The target was the ARL14 effector protein-like from Hydra vulgaris.

Target sequence: MNKILCTVGILSNDQSHKMVYTKSIGLKDLSSYSEKDRNLLLWRSGLSILNVNVKICLHHEQILLNRFANSQKNCIDPFKKHTTNINGGLREIDIQLAKDMCSIGIKTTPGFKMCPSCRKELVKK

Starting nanobody, numbered sequentially along the chain: QVQLVESGGGSVQAGGSLRLSCAASGNTLTVFMIGWFRQAPGKEREGVAALMLIARTPYYADSVKGRFTVSLDNAKNTVYLQMNSLKPEDTALYYCAAWVSRDGPPPLDARAYQYWGQGTQVTVSA

All structures and outcomes described here were predicted by computation, and none was measured in an experiment.

The substitution V31S, in the binder's CDR1, was predicted to impair binding. Valine had rested against target L50 while its backbone hydrogen-bonded to target S48. Serine kept the hydrogen bond but lost the L50 contact, probably because a small polar side chain is a poor partner for leucine. The starting sequence remained the working design.

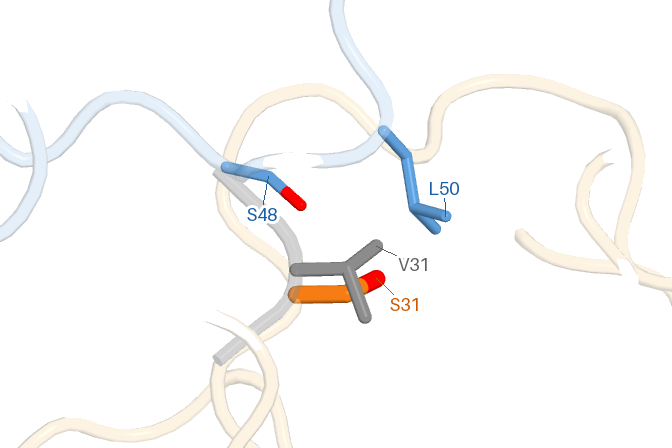
V31S is shown beside target S48 and L50, with the old side chain in gray, the new one in orange and target residues in blue. In every panel, a dashed line is a polar contact in that particular model; some don't hold up in repeat predictions, and the text doesn't count them.

With P105L in CDR3, the modelled interaction got stronger, and this became the working design. Proline's backbone hydrogen bond to target K107 was lost, and leucine only grazed target C102 and G105. However, the binder's neighboring P106 and P107 now settled against target G105 and C102, respectively. Removing a rigid proline may have let the loop lie more favorably.

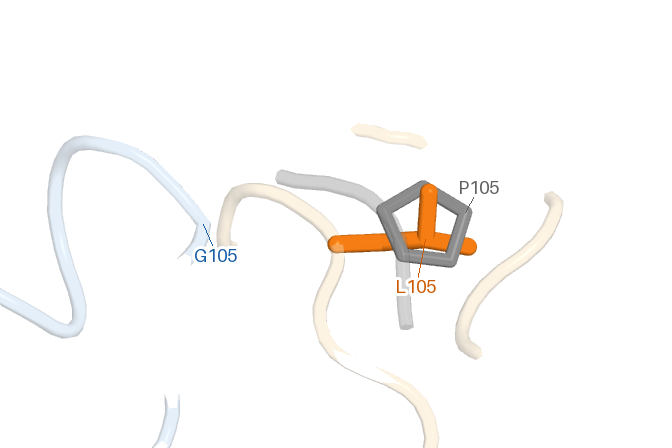
P105L is shown with target G105.

Y59R, in CDR2, was predicted to be harmful and was discarded. Tyrosine had hydrogen-bonded to the backbone of target K99 and lain against S103 in the same helix, whereas arginine merely brushed S103. The binder's T57, P106 and P107 lost contacts too. A flexible, positively charged side chain near a lysine was probably a poor replacement for the ring and its hydroxyl.

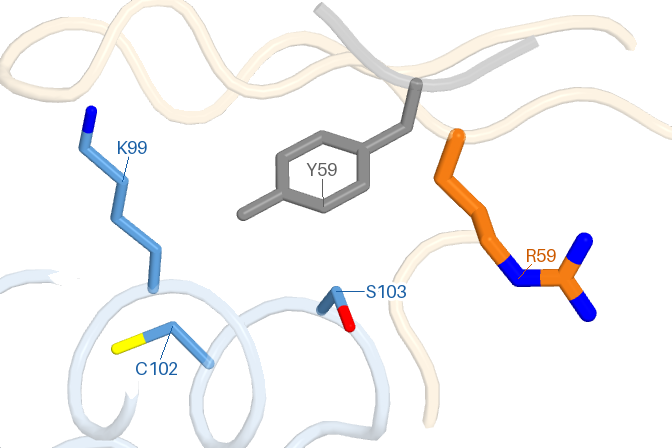
Y59R is shown with target K99, C102 and S103.

The CDR3 substitution G104H was predicted to be harmless but brought no clear gain, so it was not kept. Glycine had scarcely reached target G105, while histidine lay against target K107 and hydrogen-bonded to its backbone. These additions may have been offset elsewhere, since binder L53 lost contact with target I49.

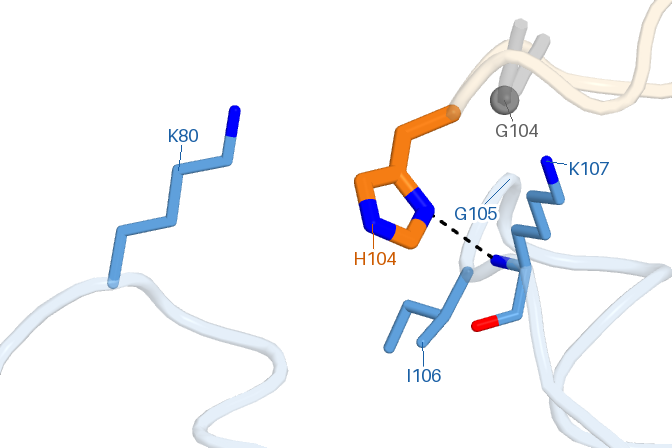
G104H is shown with target K80, G105, I106 and K107.

T28L, in CDR1, was predicted to improve binding and joined the working design. Both threonine and leucine leaned on target L50, and no other contacts changed. The likely explanation was a better match to the same partner, as leucine offers a larger, wholly nonpolar surface.

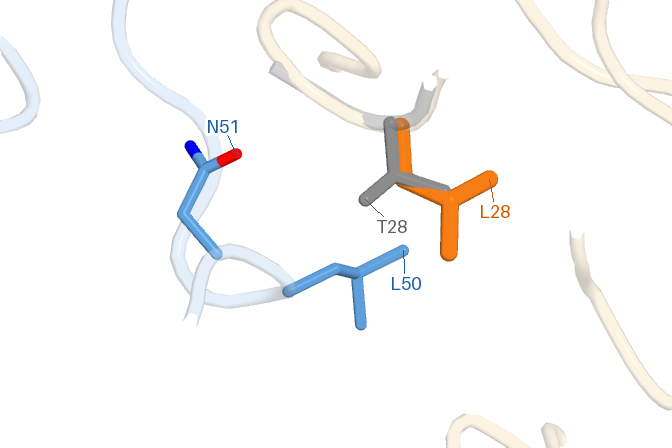
T28L is shown with target L50 and N51.

The modelled interaction weakened with F32Y, also in CDR1, and phenylalanine was retained. Its ring had touched target C102 and K107, but tyrosine kept only K107. The added hydroxyl gained no hydrogen bond to the target and may have shifted the ring away from the cysteine.

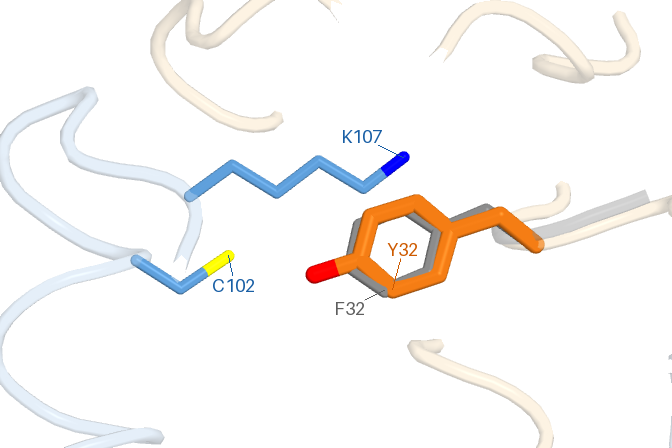
F32Y is shown with target C102 and K107.

L29T left predicted binding about the same, and the working design kept its leucine. Threonine gave up the contacts with target L11 and L47 but preserved the backbone hydrogen bonds to target S48 and N51. This CDR1 position therefore seemed to contribute more through its main chain than through its side chain.

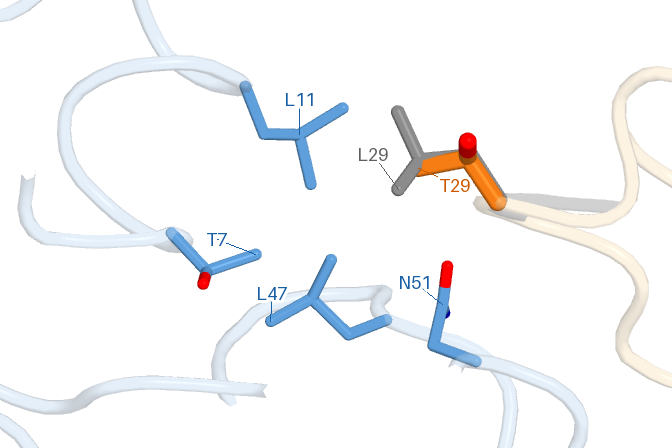
L29T is shown with target T7, L11, L47 and N51.

At the adjacent position, T30G was predicted to be harmful and was set aside. Threonine had rested on L11 in a target helix, whereas glycine made only glancing contact with target G46 and S48. Removing the side chain eliminated that packing and may also have loosened CDR1.

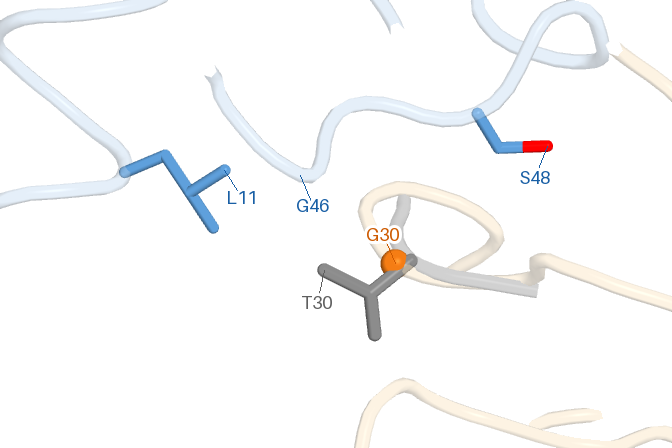
T30G is shown with target L11, G46 and S48.

Restoring the original CDR3 proline with L105P made the modelled interaction weaker, so leucine stayed. Leucine had only skimmed target G105, and proline made no lasting contact. Binder W99 and N77 actually regained interactions, so the contacts did not explain the loss. The result agreed with the earlier exchange at this position and again suggested an effect on loop shape.

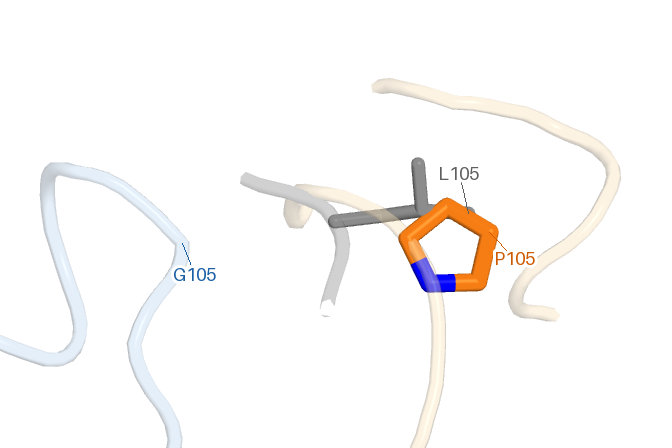
L105P is shown with target G105.

P107I, further along CDR3, was predicted to impair binding and was rejected. Proline had sat against target C102 and S103, but isoleucine reached only S103, and binder P106 lost its contact with target G105. Here the proline ring may have held the loop in a shape suited to the end of the target helix.

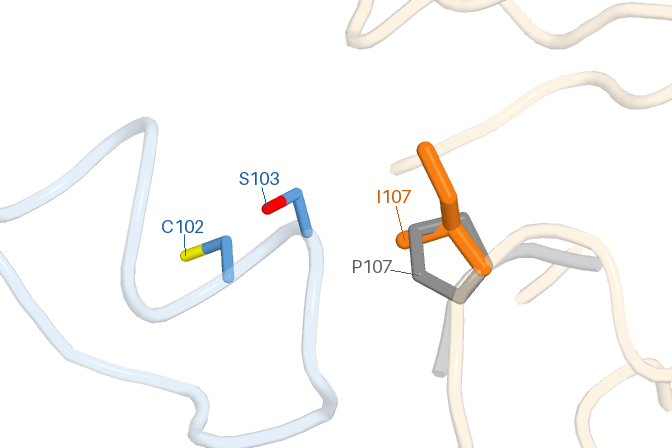
P107I is shown with target C102 and S103.

The CDR2 substitution L53W was predicted to be severely harmful and was dropped. Leucine had nestled against I49 and L50 in the target loop. With tryptophan, the binder could not be placed reliably on the target, so no new contacts could be assigned. The large indole ring may simply not have fitted.

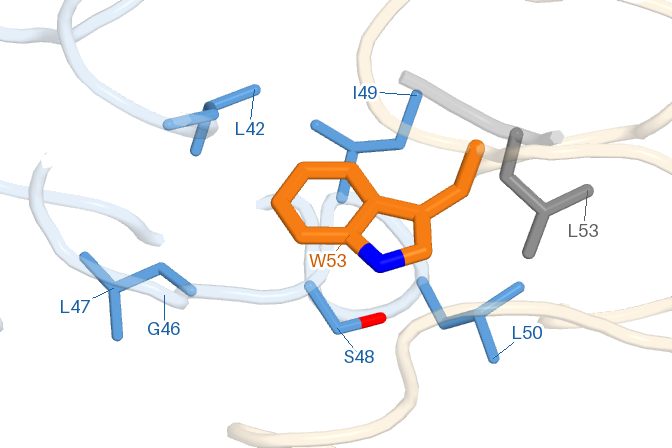
L53W is shown with target L42 and the loop from G46 to L50.

L53M also weakened the modelled interaction, though less drastically, and leucine remained in the working design. Methionine still touched target L50 and formed a backbone hydrogen bond with target I49, but it no longer packed against that isoleucine. Together, the two substitutions suggested that hydrophobicity was not enough and that the site favored leucine's compact, branched shape.

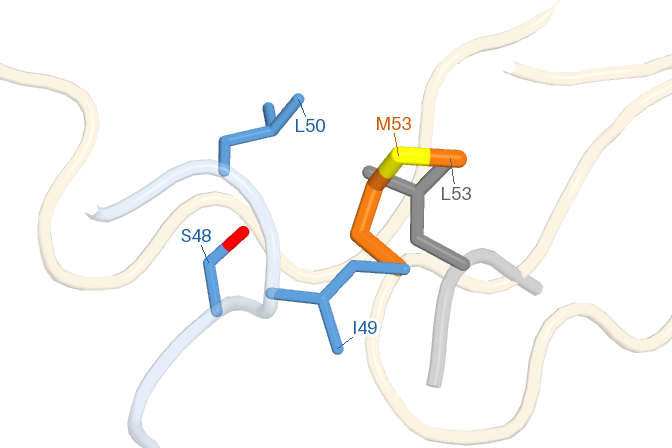
L53M is shown with target S48, I49 and L50.

A55F, in CDR2, was predicted to be helpful and was carried forward. Alanine had touched target W43 and K99. Phenylalanine kept these partners and extended to target K36, N39, L40 and I95, while its backbone hydrogen-bonded to N39. The ring appeared to fill a space between two helices, lined by nonpolar residues and the hydrocarbon portions of lysines. This evidently outweighed some lost contacts at binder L29 and M52.

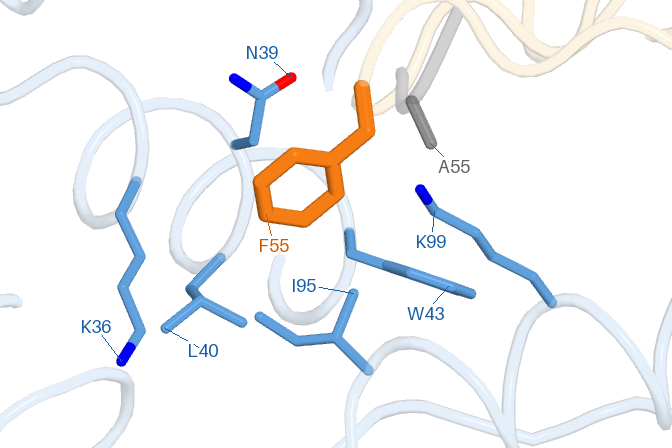
A55F is shown with target K36, N39, L40, W43, I95 and K99.

Predicted binding was essentially unchanged by A110L, which was not adopted. Neither alanine nor leucine at this CDR3 position made a persistent contact with the target, so the extra nonpolar surface had no apparent partner there.

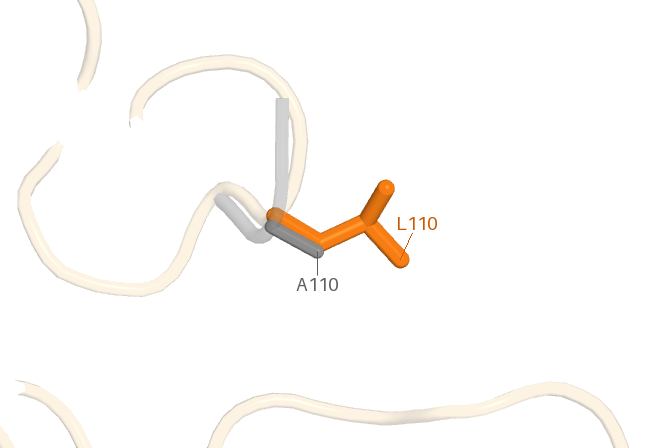
A110L is shown with no target residue close enough to be drawn.

With F55P, the modelled interaction got weaker, and phenylalanine kept its place. Of the broad patch that the aromatic ring had covered, proline touched only target W43, and the backbone hydrogen bond to N39 disappeared. Binder T57 and Y59 also lost their interactions with target K99. Like alanine, proline was probably too small to span the two helices, and it has no backbone NH to donate.

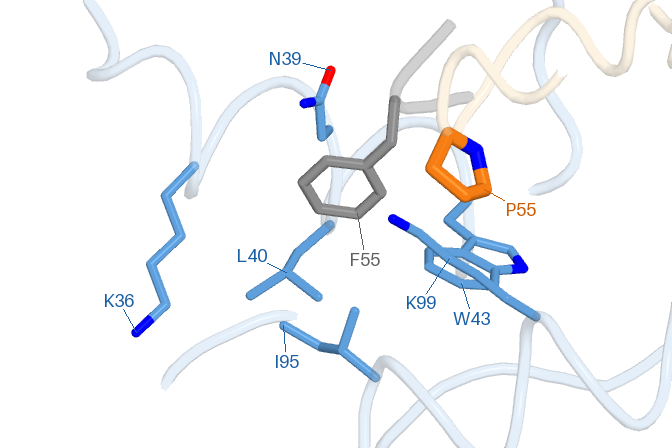
F55P is shown with target K36, N39, L40, W43, I95 and K99.

The charge reversal R56E, in CDR2, was predicted to be harmless but no better, and arginine stayed. Arginine had only brushed target I49, and glutamate had no stable partner. Although binder framework residues L72 and N74 each lost an interaction with the target loop, the charge at this peripheral position seemed to matter little.

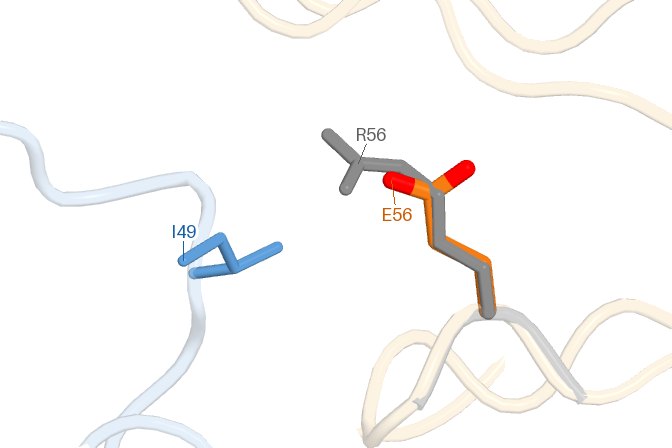
R56E is shown with target I49.

M52Y, also in CDR2, was predicted to impair binding greatly and was discarded. Methionine had packed against target W43, and tyrosine replaced that packing with a hydrogen bond. Meanwhile, binder F55 lost its contacts with target K36 and I95 and its hydrogen bond to N39. The bulkier, more rigid tyrosine probably pushed F55 partly out of its site.

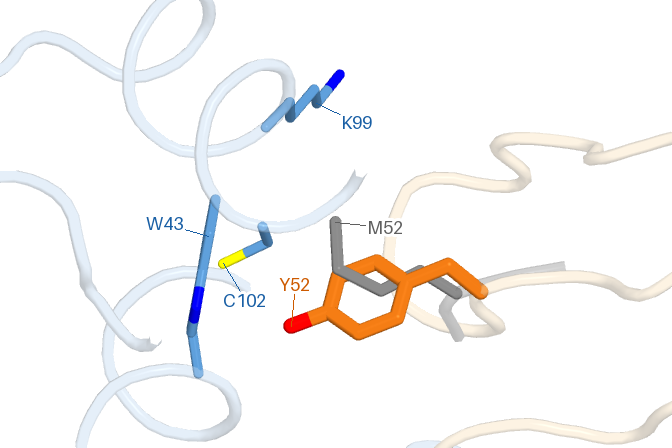
M52Y is shown with target W43, K99 and C102.

V31Q was predicted to be harmful, so the working design retained valine in CDR1. Glutamine preserved both the backbone hydrogen bond to target S48 and the contact with L50, and binder L28 even gained a hydrogen bond to S48. The contacts alone thus did not account for the result. Since serine had also fared worse, a small nonpolar side chain seemed to suit this position better than a polar one.

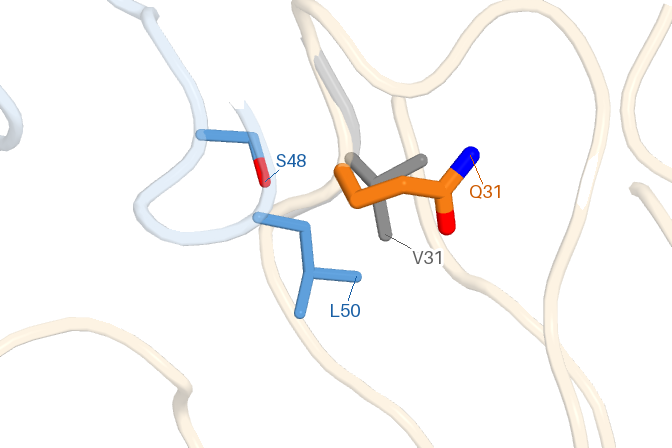
V31Q is shown with target S48 and L50.

The best design overall combined T28L, A55F and P105L. It was predicted to bind far better than the starting nanobody, and its interface was modelled with confidence.

Final sequence: QVQLVESGGGSVQAGGSLRLSCAASGNLLTVFMIGWFRQAPGKEREGVAALMLIFRTPYYADSVKGRFTVSLDNAKNTVYLQMNSLKPEDTALYYCAAWVSRDGLPPLDARAYQYWGQGTQVTVSA

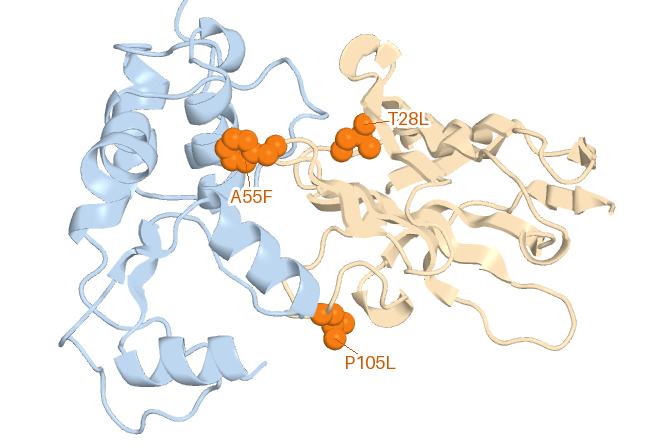
The whole final complex is shown with the target in pale blue, the binder in pale orange and the side chains that differ from the start as orange spheres.

For this target, the predictions favored well-fitted nonpolar side chains in two main regions. Between the helices bearing target W43 and K99, they favored a large aromatic ring at binder position 55, supported by I54 and a flexible methionine at 52. Along the target loop from S48 to N51, they favored leucines at binder positions 28 and 53 and valine at 31, all gathered around target L50. Backbone hydrogen bonds from binder positions 29 and 31 held this loop as well, and framework residues L72, N74 and N77 added contacts.

Near target C102 and S103, the preferred binder residues were phenylalanine at 32, tyrosine at 59 and proline at 107, with leucine rather than proline at 105. Threonine at binder position 30 was worth keeping against target L11. Positions 29, 56, 104 and 110 tolerated the substitutions tried but gained nothing from them.

The predictions argued most strongly against bulky aromatic rings at binder positions 52 and 53. They also disfavored polar residues at 31, small residues at 55, glycine at 30 and arginine at 59. A new hydrogen bond was not enough to improve a design when packing was lost in exchange.